# Mutations in a minibinder against FliT

The target is the flagellar protein FliT from Cohnella.

Target sequence: MNREQLLTEMLVLSKRVFELDFDRDEDLAELERIQQRQSDIRAIYDRLSSEDGQEPTQKLRDLAHEITGLETENVIRMQEFKSKLEQTRRDIQSAKRVKNVYENSYIQGFGYFIDSHK

Starting binder sequence: MKKESLLRLLKAFIENGVLSEEEAAEILAAFSGIADPEEAQELIKKQITIEKAIKKAGSEEAADEAEQ

Folding the sequences together gives this model.
Amino acid sequence: MNREQLLTEMLVLSKRVFELDFDRDEDLAELERIQQRQSDIRAIYDRLSSEDGQEPTQKLRDLAHEITGLETENVIRMQEFKSKLEQTRRDIQSAKRVKNVYENSYIQGFGYFIDSHK
Amino acid sequence: MKKESLLRLLKAFIENGVLSEEEAAEILAAFSGIADPEEAQELIKKQITIEKAIKKAGSEEAADEAEQ
């Protein structure tokens, strides 16, 4: 494979990642496979580039710019989903703290405590 | 979400620089009900270690492919 073919495949893979739904198990399995192939493409591309000291063609520059833009959008979508996961984690932890306060108050037998966290 | 899918997600987000290993361990612990955060962190490290070995082998195959 040459460098143009590698970046063309990278672009297709980045477009597919943009379409994935991180809530779906099947899409997460596909994400794992896509990222493995992207890693392999980067390794091949870097090796070919080190063997050829010539400057990239305009086609390679155009492909790289389009890939970079799409990868930026993919990272933004991942950051948004991370925030959703972190909010769910906080909700779970808050429920656990409320439960622990009630259990501690009951065991000690010293009256009612108000949980200021919730 | 299944535990296996969560691990795939967390690994993918670490690789993209979206999550740290510590952040991933906190999420795994909360979602899986693991009381010991060190246990969750060990699961994340184990998954990453296996992935690094797979990637190194794949990169060597990719290097051989490029030479053809």
């Amino acid at each position: 494979m040459n460098r143009e073919q590698l970046l063309t495949e990278m672009l297709v893979l980045s477009k597919r990642v943009f379409e994935l739904d991180f809530d779906r198990d099947e899409d997460l399995a596909e994400l794992e496979r896509i990222q493995q192939r992207q890693s392999d493409i980067r390794a091949i591309y870097d090796r070919l580039s080190s063997e050829d000291g010539q400057e990239p063609t305009q086609k390679l520059r155009d492909l790289a710019h389009e890939i970079t833009g799409l990868e930026t959008e993919n990272v933004i979508r991942m950051q948004e989903f991370k925030s959703k996961l972190e909010q769910t984690r906080r909700d779970i932890q808050s429920a656990k703290r409320v439960k622990n306060v009630y259990e501690n108050s009951y065991i000690q037998g010293f009256g009612y405590f108000i949980d200021s966290h919730k | 979400m299944k535990k296996e899918s969560l691990l795939r997600l967390l690994k993918a987000f670490i690789e993209n620089g979206v999550l740290s290993e510590e952040e991933a361990a906190e999420i795994l612990a909360a979602f899986s009900g693991i009381a010991d955060p060190e246990e969750a962190q060990e699961l994340i490290k184990k998954q990453i270690t296996i992935e690094k070995a797979i990637k190194k082998a794949g990169s060597e195959e990719a290097a051989d492919e490029a030479e053809q």

All structures described here, and every gain, loss or lack of change in binding, are computed rather than measured.

## 1. L19H and G58K

The candidate carrying L19H and G58K is a poorer predicted binder than its parent, the starting design, which is retained. In the loop after binder helix 1, histidine rests against target K82 as leucine did. In helix 3, lysine loses the glycine's marginal contact with target D40. The binder also shifts, and its F13 separates from target K82, which may contribute to the decline. Either mutation could be responsible.

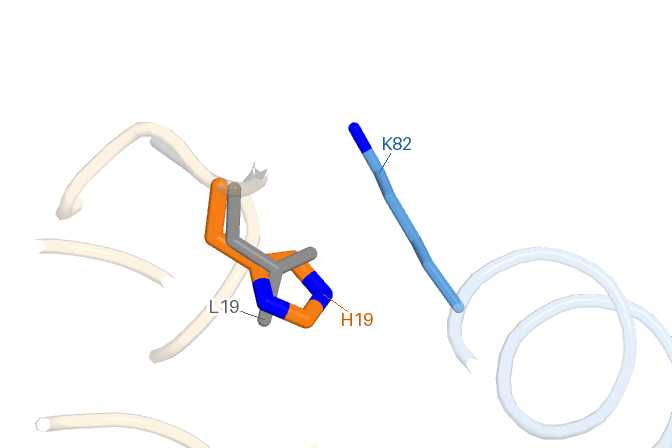
L19H beside target K82, with the old side chain in gray, the new one in orange and the target residue in blue. Dashes in these pictures mark polar contacts in a single prediction; the text counts only contacts that most of the models share.

## 2. R8F and E15T

Together, R8F and E15T are computed to be favorable, and this candidate becomes the parent. Both lie in helix 1. Phenylalanine gives up the arginine's salt bridge to target E32 but still lies against target A29 and E32, and it now reaches L28. Binder position 15 only grazes target Q35 before and after, while binder K2 gains a backbone hydrogen bond to target D25. Covering the nonpolar target L28 with a ring is a plausible source of the gain, although the mutations are not tested separately.

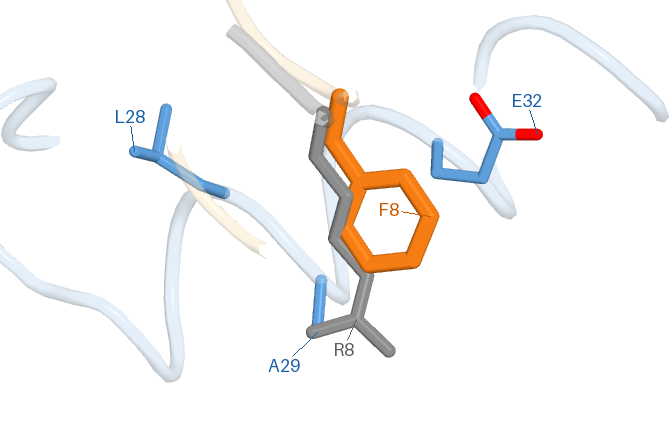
R8F with target L28, A29 and E32.

## 3. K2L and F31L

The calculation strongly disfavors K2L with F31L, and neither is kept. In the parent, K2 of the N-terminal loop touches target D25 and makes a backbone hydrogen bond with it, while F31 of helix 2 lies across target L85, T88 and R89. The candidate cannot be placed reliably on the target, so its contacts are unknown, and this pair alone does not show which leucine is at fault.

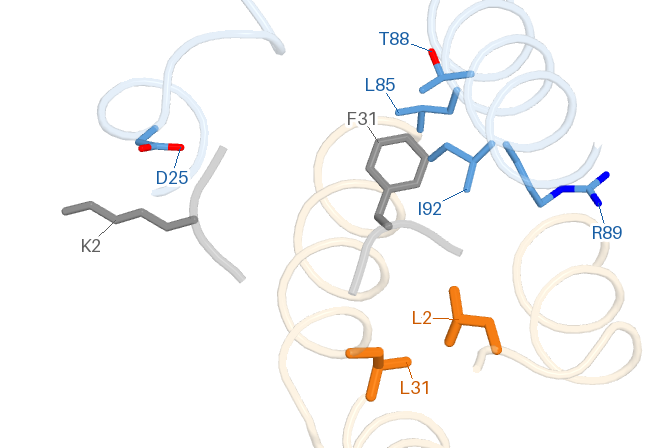
F31L and K2L laid onto the parent's pose, with target D25, L85, T88, R89 and I92.

## 4. K2S

K2S leaves predicted binding about the same, so the parent stays. Serine preserves the backbone hydrogen bond to target D25, although it loses the lysine's broader contact with that residue. This suggests that binder position 2 needs neither a long side chain nor a positive charge.

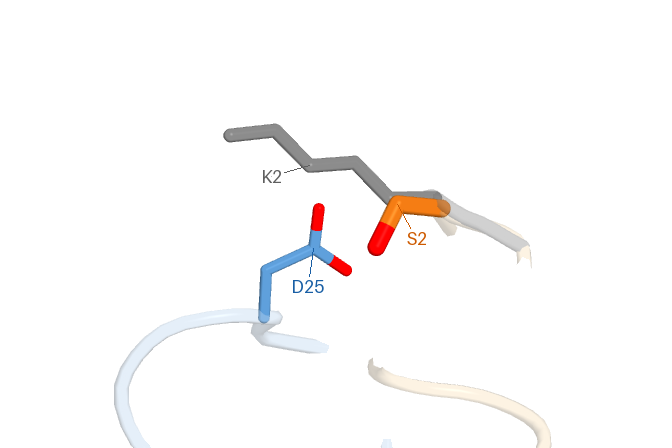
K2S next to target D25.

## 5. F8Y and E26L

The combination of F8Y and E26L is computed to be neutral and is not carried forward. Tyrosine meets target L28, A29 and E32 just as phenylalanine does, consistent with the ring mattering more than the added hydroxyl. Position 26, in binder helix 2, only brushes target R89 as either glutamate or leucine.

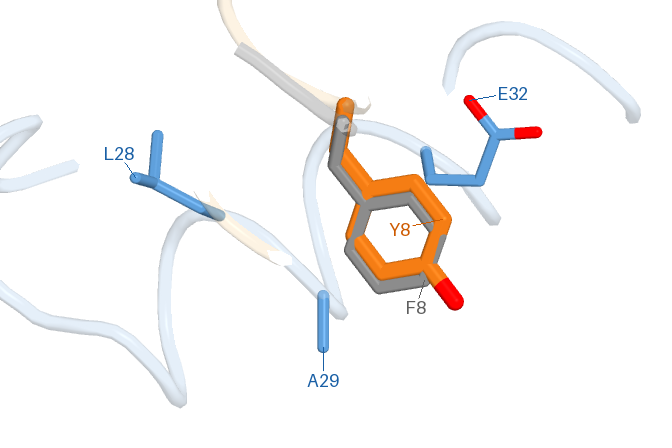
F8Y alongside target L28, A29 and E32.

## 6. I27D and E67D

With I27D and E67D, the candidate is predicted to bind much more weakly and is discarded. In helix 2, the parent's I27 makes a nonpolar contact with target L85, whereas aspartate forms a salt bridge with target R89. In helix 3, binder E67 has no stable partner and D67 only skims target R61. The likelier cause is a loss of hydrophobic contact that the new charge pair cannot repay, though neither mutation is isolated.

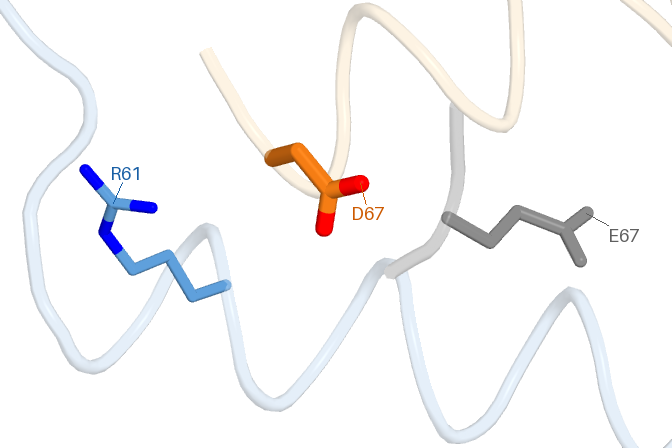
E67D near target R61, with the parent laid onto the candidate's pose.

## 7. F8T and G58V

F8T and G58V yield a far poorer predicted binder, leaving the parent in place. Threonine still touches target L28 and E32 but no longer reaches A29. Binder position 58 exchanges a faint contact with target A43 for one with D40. A small, polar side chain probably covers the target less well than a ring, and both new residues are β-branched, which helices tend to accommodate poorly. Their shares of the loss are unresolved.

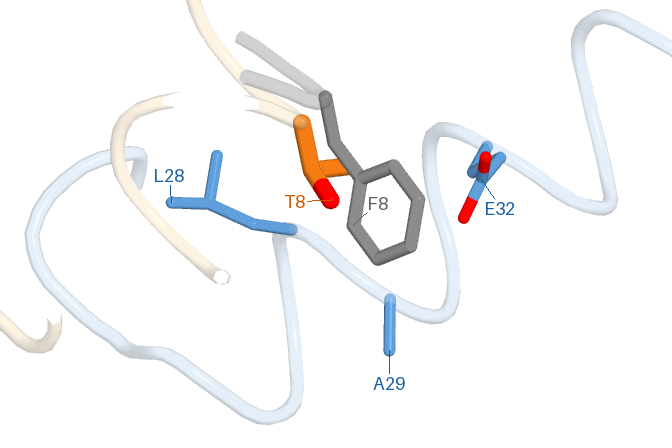
F8T with target L28, A29 and E32.

## 8. L9R and E61S

The pair L9R and E61S is computed to be highly unfavorable and is dropped. The parent's L9, in helix 1, sits against target L28 and F81, while its E61, in helix 3, has no persistent contact. No dependable bound structure emerges for the candidate. Placing a charged arginine against a hydrophobic patch is a likely cause, inferred from the parent's structure alone.

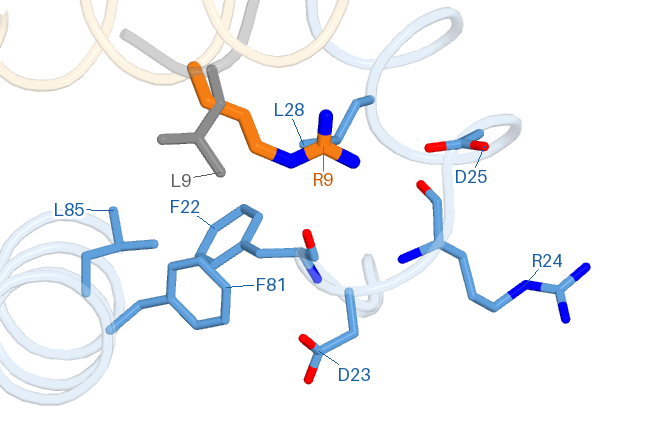
L9R laid onto the parent's pose, with target F22, D23, R24, D25, L28, F81 and L85.

## 9. L9V and D64K

The candidate with L9V and D64K is predicted to bind more weakly, so the parent is retained. Valine keeps the contacts with target L28 and F81, and position 64 in binder helix 3 has no stable partner in either form. Elsewhere, binder M1 loses target L28 and binder F13 loses target F22. The shorter valine may fill this hydrophobic cluster less well and loosen its neighbors, although an effect of the charge reversal cannot be excluded.

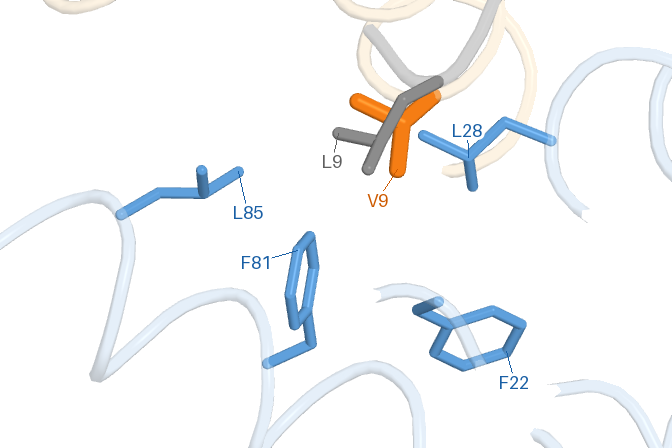
L9V among target F22, L28, F81 and L85.

## 10. Q41R

Q41R is neither favored nor disfavored by the calculation and is not adopted. This helix 3 position makes no lasting contact with the target as glutamine or arginine. The binder's placement shifts, with no evident benefit or cost.

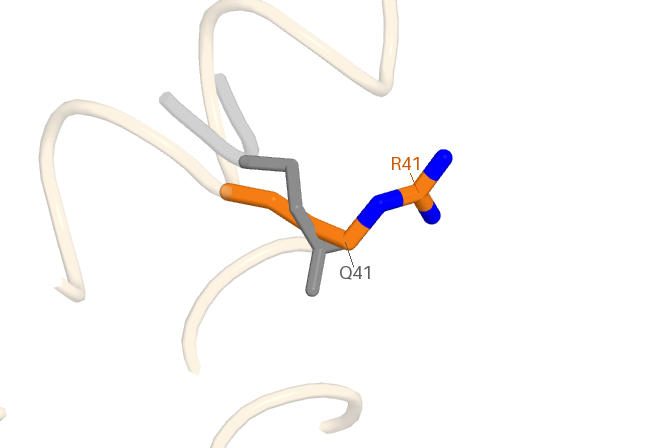
Q41R, with no target residue near enough to be drawn.

## 11. T15H and I54Y

Predicted binding is essentially unchanged by T15H and I54Y, and the parent stands. Its T15 in helix 1 and I54 in helix 3 only graze target Q35 and Q36, respectively, and neither replacement holds a contact. These peripheral interactions appear to contribute little.

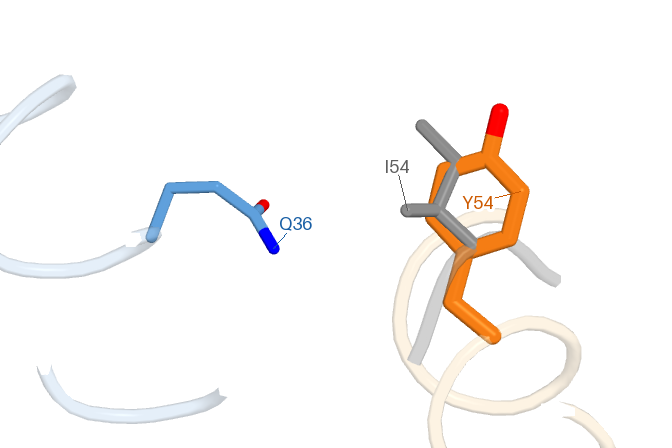
I54Y near target Q36.

## 12. A12Y and F13V

A12Y with F13V is strongly disfavored by the calculation, and both are set aside. In the parent's helix 1, A12 faces target L31, and F13 nestles among target F22, M78, F81 and K82. The candidate has no trustworthy placement. Tyrosine may crowd a space suited to alanine, valine may leave the ring's site underfilled, or both may occur.

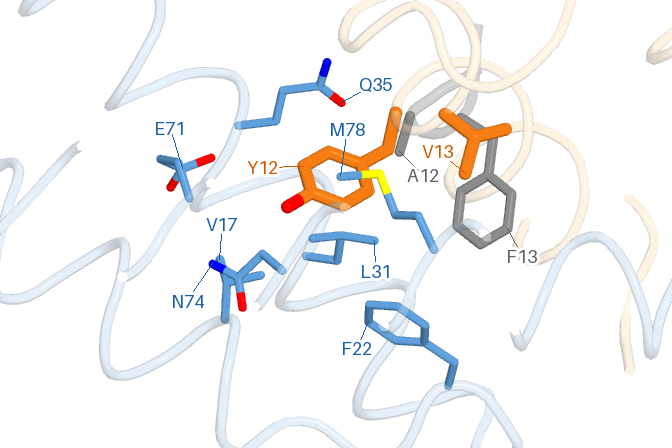
F13V and A12Y with target V17, F22, L31, Q35, E71, N74 and M78.

## 13. V18D and Q68W

Introducing V18D and Q68W gives a much poorer predicted binder, which is not kept. In the loop after helix 1, the parent's V18 touches target M78, Q79 and K82 and forms a backbone hydrogen bond with K82. Aspartate retains none of this. The binder adopts a different pose, with its C-terminal tryptophan against target L7, M10, R42, Y45 and A64 and a backbone hydrogen bond to Y45. These new contacts apparently fail to replace the original arrangement, but which mutation drives the move is unclear.

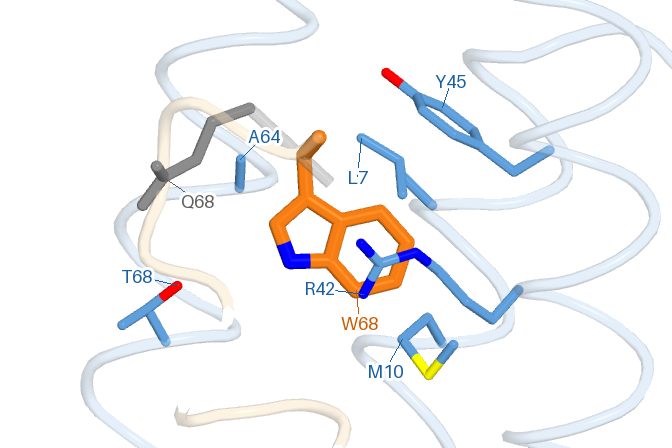
Q68W with target L7, M10, R42, Y45, A64 and T68.

## 14. L19M and L43Q

The candidate bearing L19M and L43Q is predicted to bind more tightly and becomes the parent. Methionine maintains the loop's contact with target K82, and position 43 in binder helix 3 stays without a steady partner. The differences lie elsewhere: binder I27 gains target E86 and R89, while binder F13 loses target F22. A flexible methionine might let helix 2 settle closer to the target, but the contacts do not establish which mutation helps.

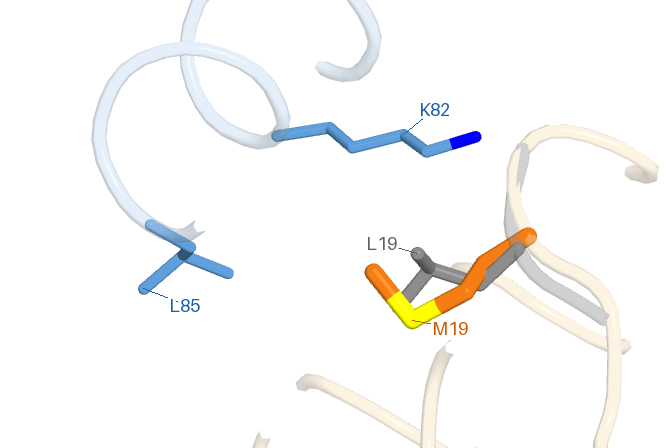
L19M beside target K82 and L85.

## 15. E23R

E23R is computed to be very unfavorable and is rejected. The parent's E23, in helix 2, forms a salt bridge with target K82 while lying near the like-charged target E86. Arginine could in principle pair with that glutamate, yet the candidate has no reliable bound arrangement. The likely explanation is that losing the bridge and putting a positive charge beside target K82 outweighs any such attraction.

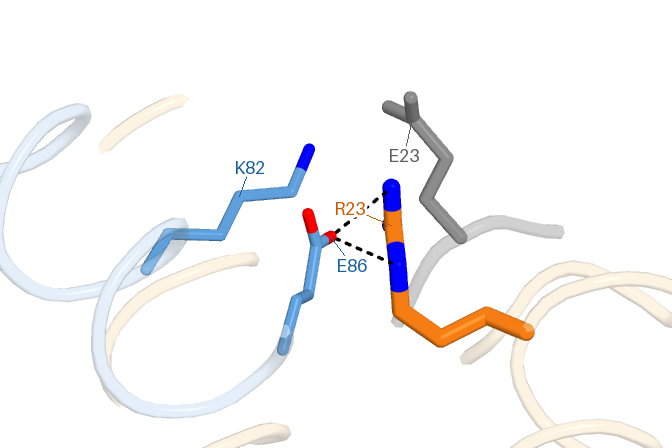
E23R with target K82 and E86.

## 16. F31L

On its own, F31L is about neutral in the calculation, and the parent keeps phenylalanine. Leucine holds on to target T88 and R89 but loses L85 and I92, so a smaller hydrophobic side chain seems sufficient at this helix 2 position. The result points to K2L, alone or in combination, as the source of the large loss in candidate 3, although that candidate has a different parent.

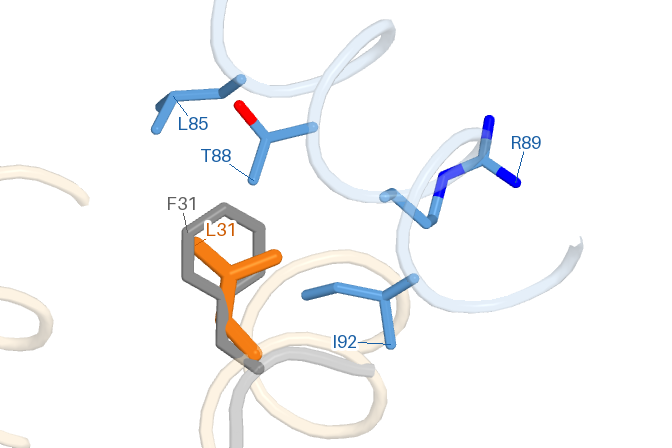
F31L with target L85, T88, R89 and I92.

## 17. K11V

The calculation favors K11V, and the mutation is carried forward. In helix 1, lysine forms a salt bridge with target E32, whereas valine has no stable target contact. Elsewhere, binder M1 gains target D23, binder F8 moves from target A29 to L31, and binder K55 adds a backbone hydrogen bond to target Q36. Binder S5 loses its packing against target D25, and binder L9 loses target L85. The benefit therefore appears indirect, perhaps from a reseating of the helices, and the exchanged contacts do not fully explain it.

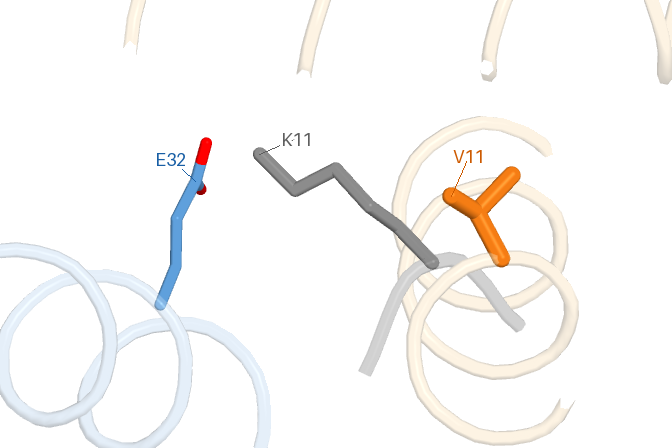
K11V near target E32.

## Final design

Candidate 17 is the best design overall. It carries R8F, K11V, E15T, L19M and L43Q, has a confidently modelled interface, and is a far better predicted binder than the starting design.

Final binder sequence: MKKESLLFLLVAFITNGVMSEEEAAEILAAFSGIADPEEAQEQIKKQITIEKAIKKAGSEEAADEAEQ

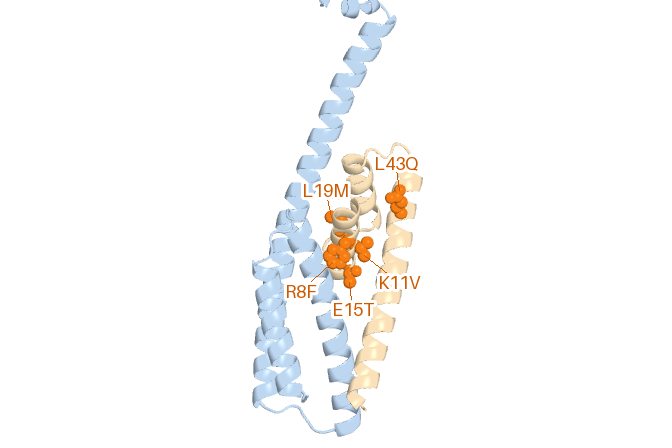
The final complex, with the target in pale blue, the binder in pale orange and the side chains that differ from the start as orange spheres.

## What the predictions favor against FliT

The predictions favor a hydrophobic face on binder helix 1, where F8, L9 and F13 together cover target F22, L28, L31, M78 and F81. Position 8 does best in candidates with an aromatic ring, either phenylalanine or tyrosine. Position 9 does best with leucine, as the candidate with valine fares worse and the one with arginine far worse. Enlarging binder A12 while shrinking F13 is also strongly disfavored. These preferences are inferred from paired mutations.

Along the target helix running from M78 to I92, the favored designs have nonpolar residues at binder positions 18, 19, 27 and 31, with either phenylalanine or leucine at 31. Candidates with aspartate at 18 or 27 fare much worse. Binder position 23 favors glutamate opposite target K82, and reversing its charge is the clearest single change to avoid.

At the edge of the site, binder position 2 accepts lysine or serine, both of which keep the backbone hydrogen bond to target D25, whereas leucine is suspect. Binder position 11 does better as valine than as lysine, so not every salt bridge is worth preserving. In the final model, helix 3 lies along target Q36, S39, D40, A43, I44 and R47, but no mutation in that helix is shown to help by itself.